The target is a MarR family DNA-binding transcriptional regulator: MISRAKASEMLDLFSSVKRAKGWAETQMYAPWELGPTQVRLLEYLAEHNGVSQSQLAKATDTDKALTGRALQTLIDRGWLLRERSSEDARAYVLSLAPAGRKLVKELGKMRNQVIERLARTLDSRDVDDFRRIAGKLLAPVQ

The starting design is a 90-residue minibinder: SKKSKEEEVKEAIAEVKKANKKAGGKDSAKKVLKAVQKAVAAAMLADSEEAFKEILDFLKENKDKLTSDPKSAKQYDRIEKFLKFLLGEQ

Here is the predicted structure of the unmutated complex.
Amino acid sequence: MISRAKASEMLDLFSSVKRAKGWAETQMYAPWELGPTQVRLLEYLAEHNGVSQSQLAKATDTDKALTGRALQTLIDRGWLLRERSSEDARAYVLSLAPAGRKLVKELGKMRNQVIERLARTLDSRDVDDFRRIAGKLLAPVQ
Amino acid sequence: SKKSKEEEVKEAIAEVKKANKKAGGKDSAKKVLKAVQKAVAAAMLADSEEAFKEILDFLKENKDKLTSDPKSAKQYDRIEKFLKFLLGEQ
Repeated sequence: MISRAKASEMLDLFSSVKRAKGWAETQMYAPWELGPTQVRLLEYLAEHNGVSQSQLAKATDTDKALTGRALQTLIDRGWLLRERSSEDARAYVLSLAPAGRKLVKELGKMRNQVIERLARTLDSRDVDDFRRIAGKLLAPVQ
Repeated sequence: SKKSKEEEVKEAIAEVKKANKKAGGKDSAKKVLKAVQKAVAAAMLADSEEAFKEILDFLKENKDKLTSDPKSAKQYDRIEKFLKFLLGEQ
């Protein structure tokens, strides 16, 4: 069992890593003026076409109001389509427009560069240790 | 007509330099740093280490101007650290 001071230090390190990740994402998304919520929605739709707004909010753990505003912006920018369901004309489903699919591919290329840099600096033991530690931290909340 | 990724990088860097020469007043650092962010993204899409180095050199040469207010200083620091990470510098 570790001391209170070491546990506090570990939480500070986690916050620093999270902040660094946010800074990197800000750089990657800046040309499209995208926030993290919008990127999560786009990436989910790249793998799950034709879902409702409610399904999307739940799947991405995003507040309903934030989801609605983010989706409207993405539709207005021409990256998403909102269409009536062929199975239920009262329901709407969301999908990526061709421009949205291109955008997700470009975001993926940028993410791959970050991954490649990390792969140069980390080894498999680093990843195994992080997975083991994360498992301990997440166990009480699962 | 298609533009190559290299042409997009050159144009983005030119826009940074243009913004820096034109810049005056309170918003000048913010406008230059926004152009820098676009140039970094273009360099990433082109996978151009040369462009990363050129942009980083630009940031170093203009540090005093680009860090003249707290918000710009914070953004400068974020971009600089990200470029150093991409270049493998410590």

The site is helical, spanning target residues from Trp23 to Trp32 and from Glu106 to Arg120, and binder helices 2 and 4 lie against it. All structures and binding outcomes here are computed, with no measured affinities behind them. Each mutant is built on and compared with the reference, the best design so far.

## Mutant 1

Binder Met44 packs against target Met28, Met110 and Gln113, and its backbone hydrogen-bonds to Gln113. Does M44R reduce predicted affinity?

Yes, sharply. No reliable complex emerges, probably because a charge suits this methionine-lined patch poorly.

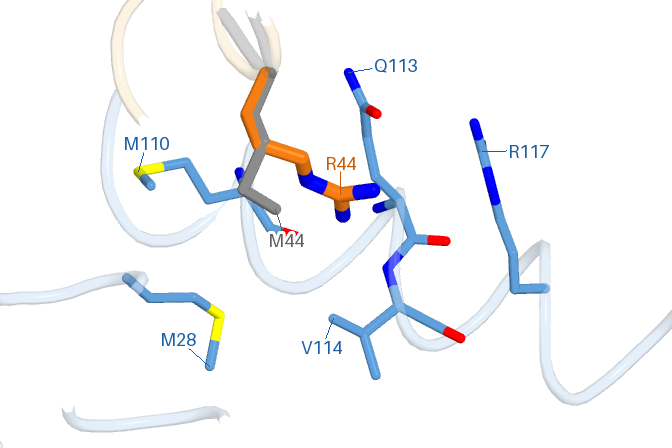
M44R, overlaid on the reference pose, near Met28, Met110 and Gln113, with the old side chain gray, the new orange and target residues blue. Only one of the repeated predictions is pictured each time, with dashes for its possible hydrogen bonds; some don't hold up in repeat predictions, and the text doesn't count them.

## Mutant 2

Binder Asp47 hydrogen-bonds to target Gln113, Glu49 grazes target Arg117 and Arg120, and Leu86's backbone hydrogen-bonds to Arg117. Is D47N/E49D/L86I expected to enhance or reduce affinity?

It is expected to reduce it greatly. The binder's placement becomes uncertain, and this mutant alone cannot show which change is responsible.

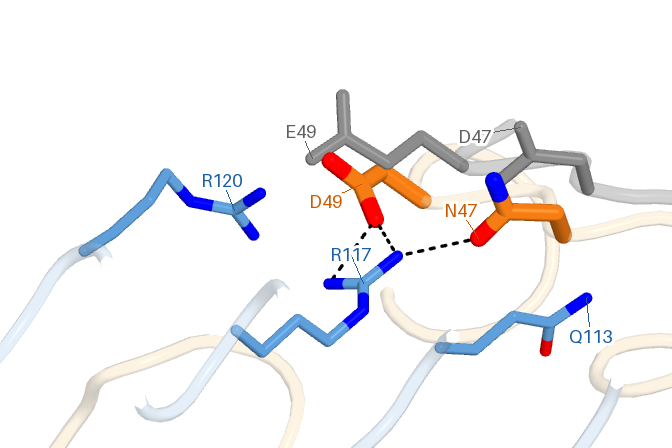
D47N and E49D with target Gln113, Arg117 and Arg120.

## Mutant 3

Binder Asp47 and Glu49 sit as before, and Ile79 brushes target Gln27. Does D47E/E49D/I79V make the binder stick better in the model?

Yes, predicted binding improves, and this becomes the reference. Glu47 only skims Gln113, Asp49 has no stable partner, Val79 still brushes Gln27, and binder Met44 loses target Met28. These contacts do not explain the gain.

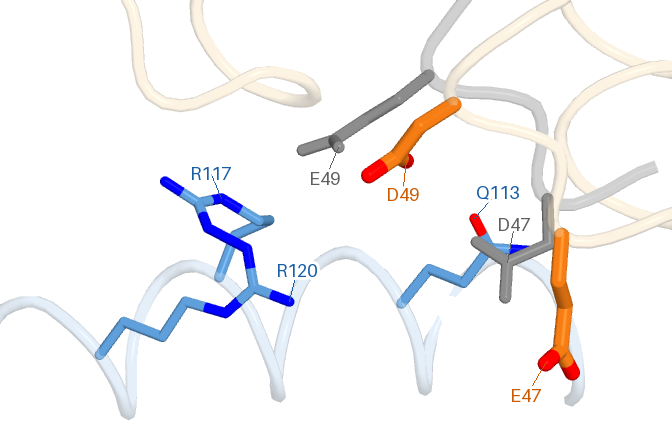
D47E and E49D with target Gln113, Arg117 and Arg120.

## Mutant 4

Binder Phe82 nestles among target Trp23, Ala24, Gln27 and Val114. Is F82L favourable or unfavourable for predicted binding?

Strongly unfavourable: the model finds no convincing arrangement. Leucine is hydrophobic too, but probably lacks the size and flat face to bridge these residues.

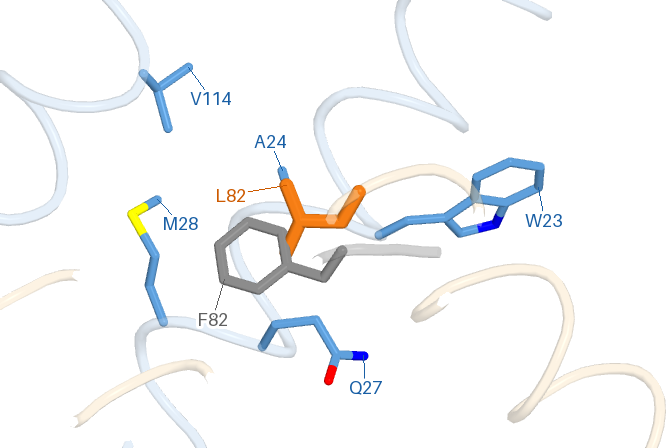
F82L with target Trp23, Ala24, Gln27 and Val114.

## Mutant 5

Binder Leu86 hydrogen-bonds through its backbone to target Arg117. Does L86E lower computed affinity?

Yes, steeply, leaving no dependable pose. Although glutamate could pair with arginine, leucine's nonpolar shape may be needed to seat this end of helix 4.

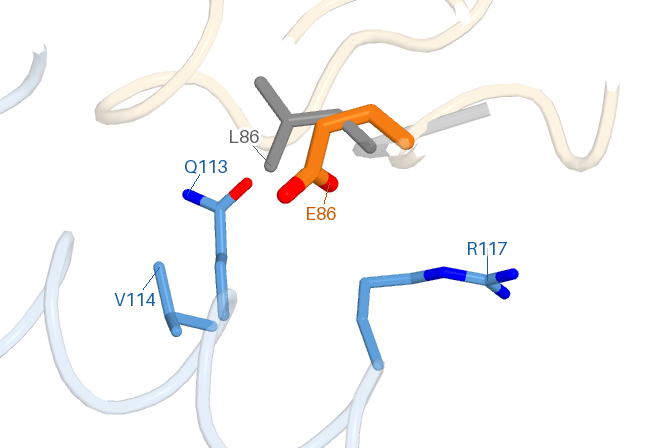
L86E, overlaid on the reference pose, near target Gln113, Val114 and Arg117.

## Mutant 6

Binder Leu45 rests on target Glu106, Lys109 and Met110, while Glu47 and Val79 skim target Gln113 and Gln27, respectively. Should we expect L45Y/E47I/V79S to enhance or reduce affinity?

Expect a large reduction. The complex is no longer modelled with confidence. Tyrosine may crowd leucine's spot, but the other changes could also contribute.

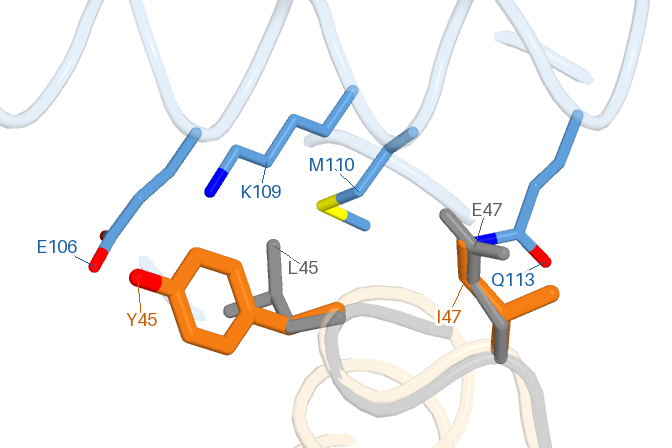
L45Y and E47I, overlaid on the reference pose, near target Glu106, Lys109, Met110 and Gln113.

## Mutant 7

Binder Gln37 lightly touches target Gln27, Ala30 and Pro31, Leu45 packs as before, and Arg78 grazes target Trp23 and Gln27. Is Q37H/L45Y/R78Y predicted to help the binder stick?

No, predicted binding is far worse, with no settled pose. Sharing L45Y with mutant 6 makes that change suspect, though it is never tested alone.

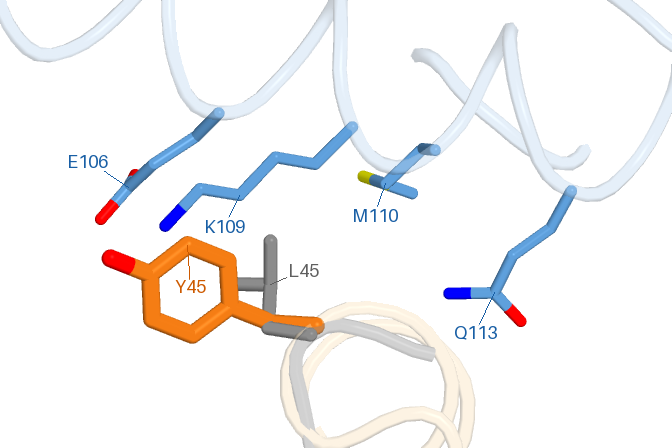
L45Y, overlaid on the reference pose, near target Glu106, Lys109, Met110 and Gln113.

## Mutant 8

Binder Gln37 sits at the edge of target Gln27, Ala30 and Pro31, and Lys81 lies against target Trp23. Would the model rate Q37I/K81E as favourable or unfavourable for binding?

Very unfavourable, and it cannot place the binder reliably. Glutamate may suit tryptophan's electron-rich ring less than lysine does, but Q37I could matter as much.

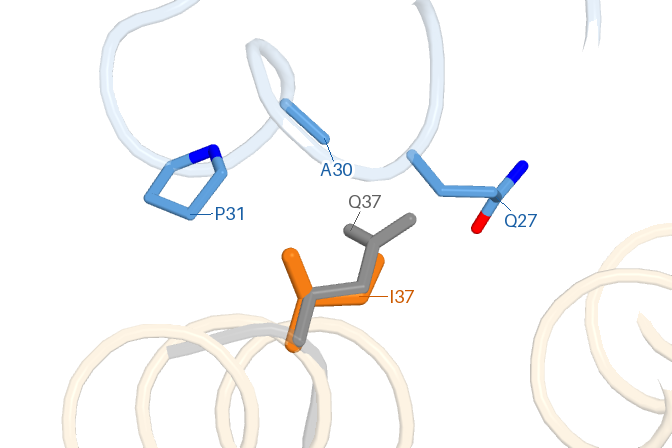
Q37I, overlaid on the reference pose, near target Gln27, Ala30 and Pro31.

## Mutant 9

Binder Lys38 packs on target Pro31, Leu45 covers target Glu106, Lys109 and Met110, and Arg78 grazes target Trp23 and Gln27. Does K38T/L45A/R78E weaken predicted affinity?

Yes, it seems to decrease. Thr38 and Ala45 make no lasting contact, and binder Met44 loses its hydrogen bond to target Gln113. Glu78 now packs on Trp23 and binder Val79 on Gln27, apparently too little to offset the losses.

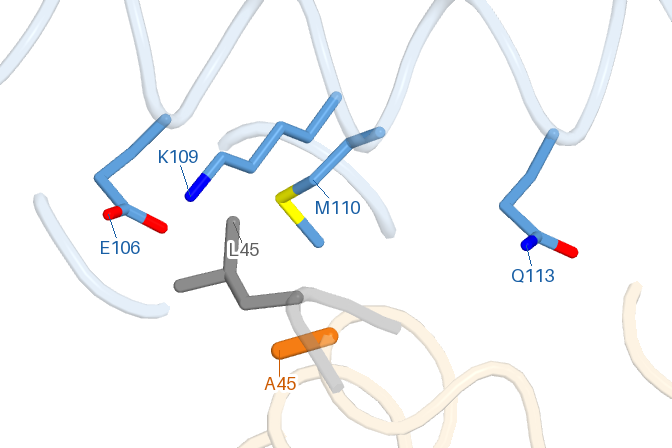
L45A with target Glu106, Lys109, Met110 and Gln113.

## Mutant 10

Binder Gly88, in the terminal loop, just reaches target Arg117. Is G88W expected to be affinity-enhancing or affinity-reducing?

It is expected to be reducing, even though Trp88 packs on target Arg120 and Thr121. The contacts leave this unexplained; perhaps glycine's flexibility matters here.

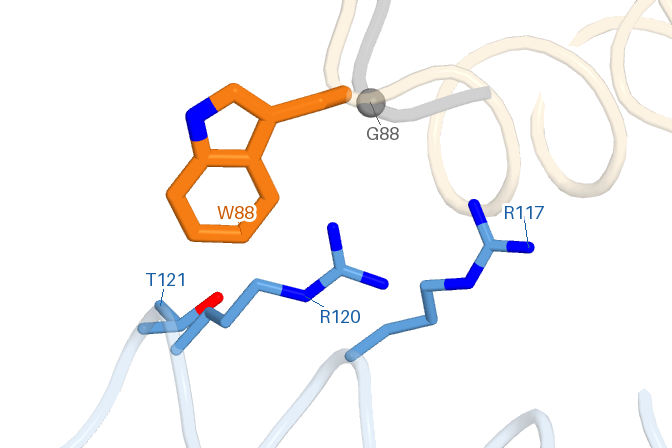
G88W with target Arg117, Arg120 and Thr121.

## Mutant 11

Binder Leu86 meets target Arg117 through a backbone hydrogen bond. Does L86I alone tighten modelled binding?

No, it makes it much worse, and no trustworthy pose remains. Since glutamate also fares badly, leucine's shape or helix preference probably matters beyond hydrophobicity. This change could account for mutant 2.

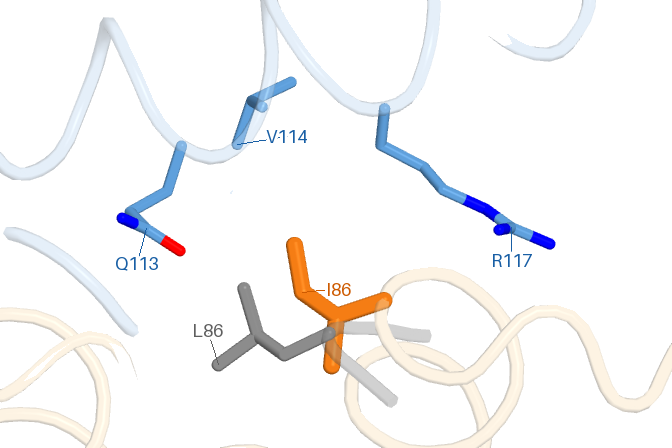
L86I with target Gln113, Val114 and Arg117.

## Mutant 12

Binder Leu87, in helix 4, makes glancing contact with target Arg117. Is L87P favourable or unfavourable for computed binding?

Highly unfavourable, with the docking left unresolved. Proline lacks a backbone amide hydrogen and probably distorts the helix beside Phe85 and Leu86.

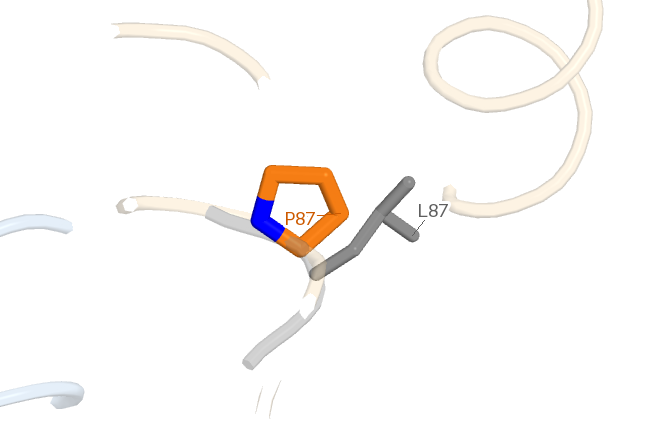
L87P, with no target residue near enough to be drawn.

## Mutant 13

Binder Met44 packs on target Met110 and Gln113, with a backbone hydrogen bond to the latter. Does M44I reduce predicted affinity?

Yes, it appears to fall. Ile44 keeps the packing but loses the bond, and binder Glu47 now bonds to Gln113. Binder Leu45, Phe82 and Phe85 lose target Glu106, Val114 and Arg117, respectively. Together with M44R, this suggests the spot prefers an unbranched, nonpolar chain.

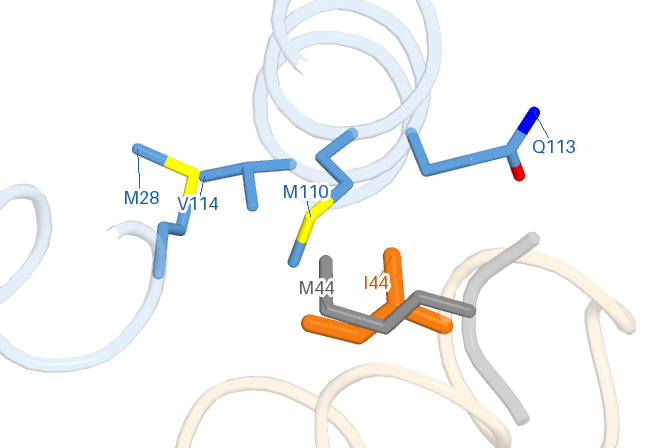
M44I with target Met28, Met110, Gln113 and Val114.

## Mutant 14

Binder Lys2 has no regular target contact, and Ala41 sits against target Pro31. Is K2E/A41I expected to raise or lower affinity?

It is expected to lower it greatly. Yet Ile41 touches both Pro31 and target Met110, and binder Met44 regains target Met28. Isoleucine may be too bulky here, although Glu2, still without a partner, cannot be excluded.

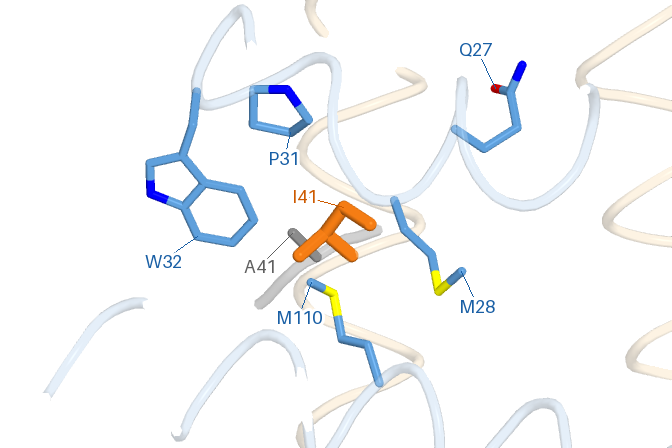
A41I with target Met28, Pro31, Trp32 and Met110.

## Mutant 15

Binder Arg78 only brushes target Trp23 and Gln27. Does R78N make the binder stick better in the prediction?

Yes, predicted binding improves, making this the reference. Asn78 hydrogen-bonds to Trp23, so a short amide probably gives a better-defined contact than the long, mobile arginine.

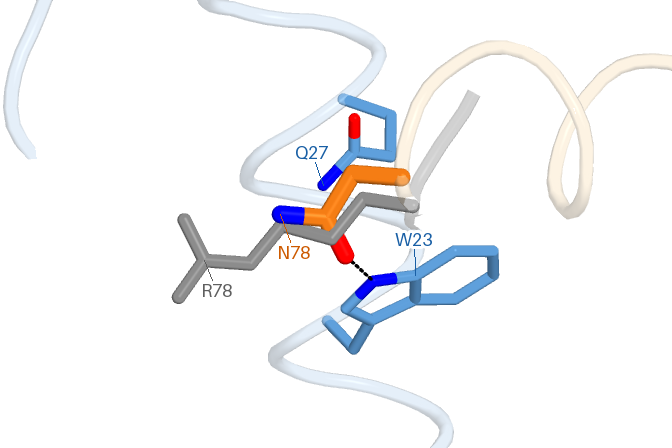
R78N with target Trp23 and Gln27.

## Mutant 16

Binder Phe52, in helix 3, grazes target Gln113, while Gln75, in helix 4, has no steady target partner. Is F52M/Q75M favourable or unfavourable for predicted binding?

Favourable, and both changes are kept. Met52 still only grazes Gln113 and Met75 gains no partner, so any benefit is probably indirect and cannot be assigned to either.

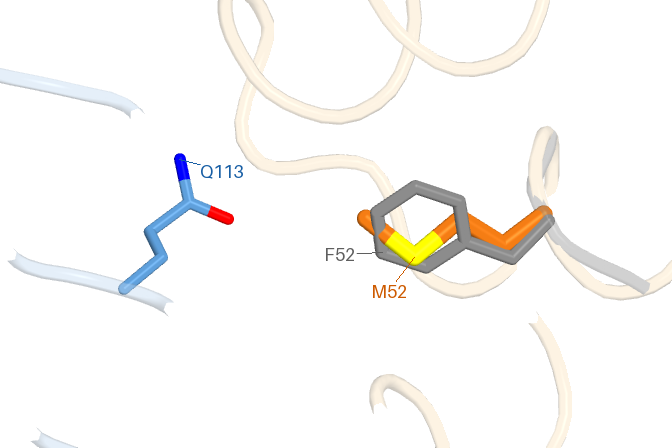
F52M with target Gln113.

## What the target wants

Mutant 16 is the best overall, carrying D47E/E49D/F52M/Q75M/R78N/I79V. It is predicted to bind far better than the start, with a confidently modelled interface: SKKSKEEEVKEAIAEVKKANKKAGGKDSAKKVLKAVQKAVAAAMLAESDEAMKEILDFLKENKDKLTSDPKSAKMYDNVEKFLKFLLGEQ

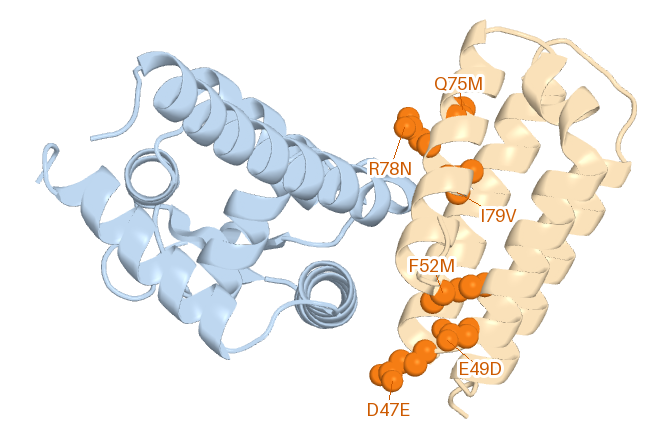
The final complex, with the target pale blue, the binder pale orange and side chains that differ from the start as orange spheres.

On binder helix 2, the predictions favor nonpolar side chains around target Met110: small Ala41 against Pro31, flexible Met44 beside Gln113, and Leu45 reaching Glu106 and Lys109. Only Met44 is tested in isolation.

On helix 4, they favor aromatic Phe82 between target Trp23 and Val114, and Leu86 with its backbone bonded to target Arg117. Binder Phe85, never varied, covers target Val114, Arg117 and Leu118. At the margins, polar Asn78 and long Lys81 engage Trp23, while binder Asp49 forms a salt bridge with Arg117 in the final model.

The predictions argue against charge or branching near the backbone at binder positions 44 and 86, a smaller side chain at 82, proline at 87 and tryptophan at 88. Bulk at 41 or 45 is also suspect. A close fit seems to matter more here than extra contact.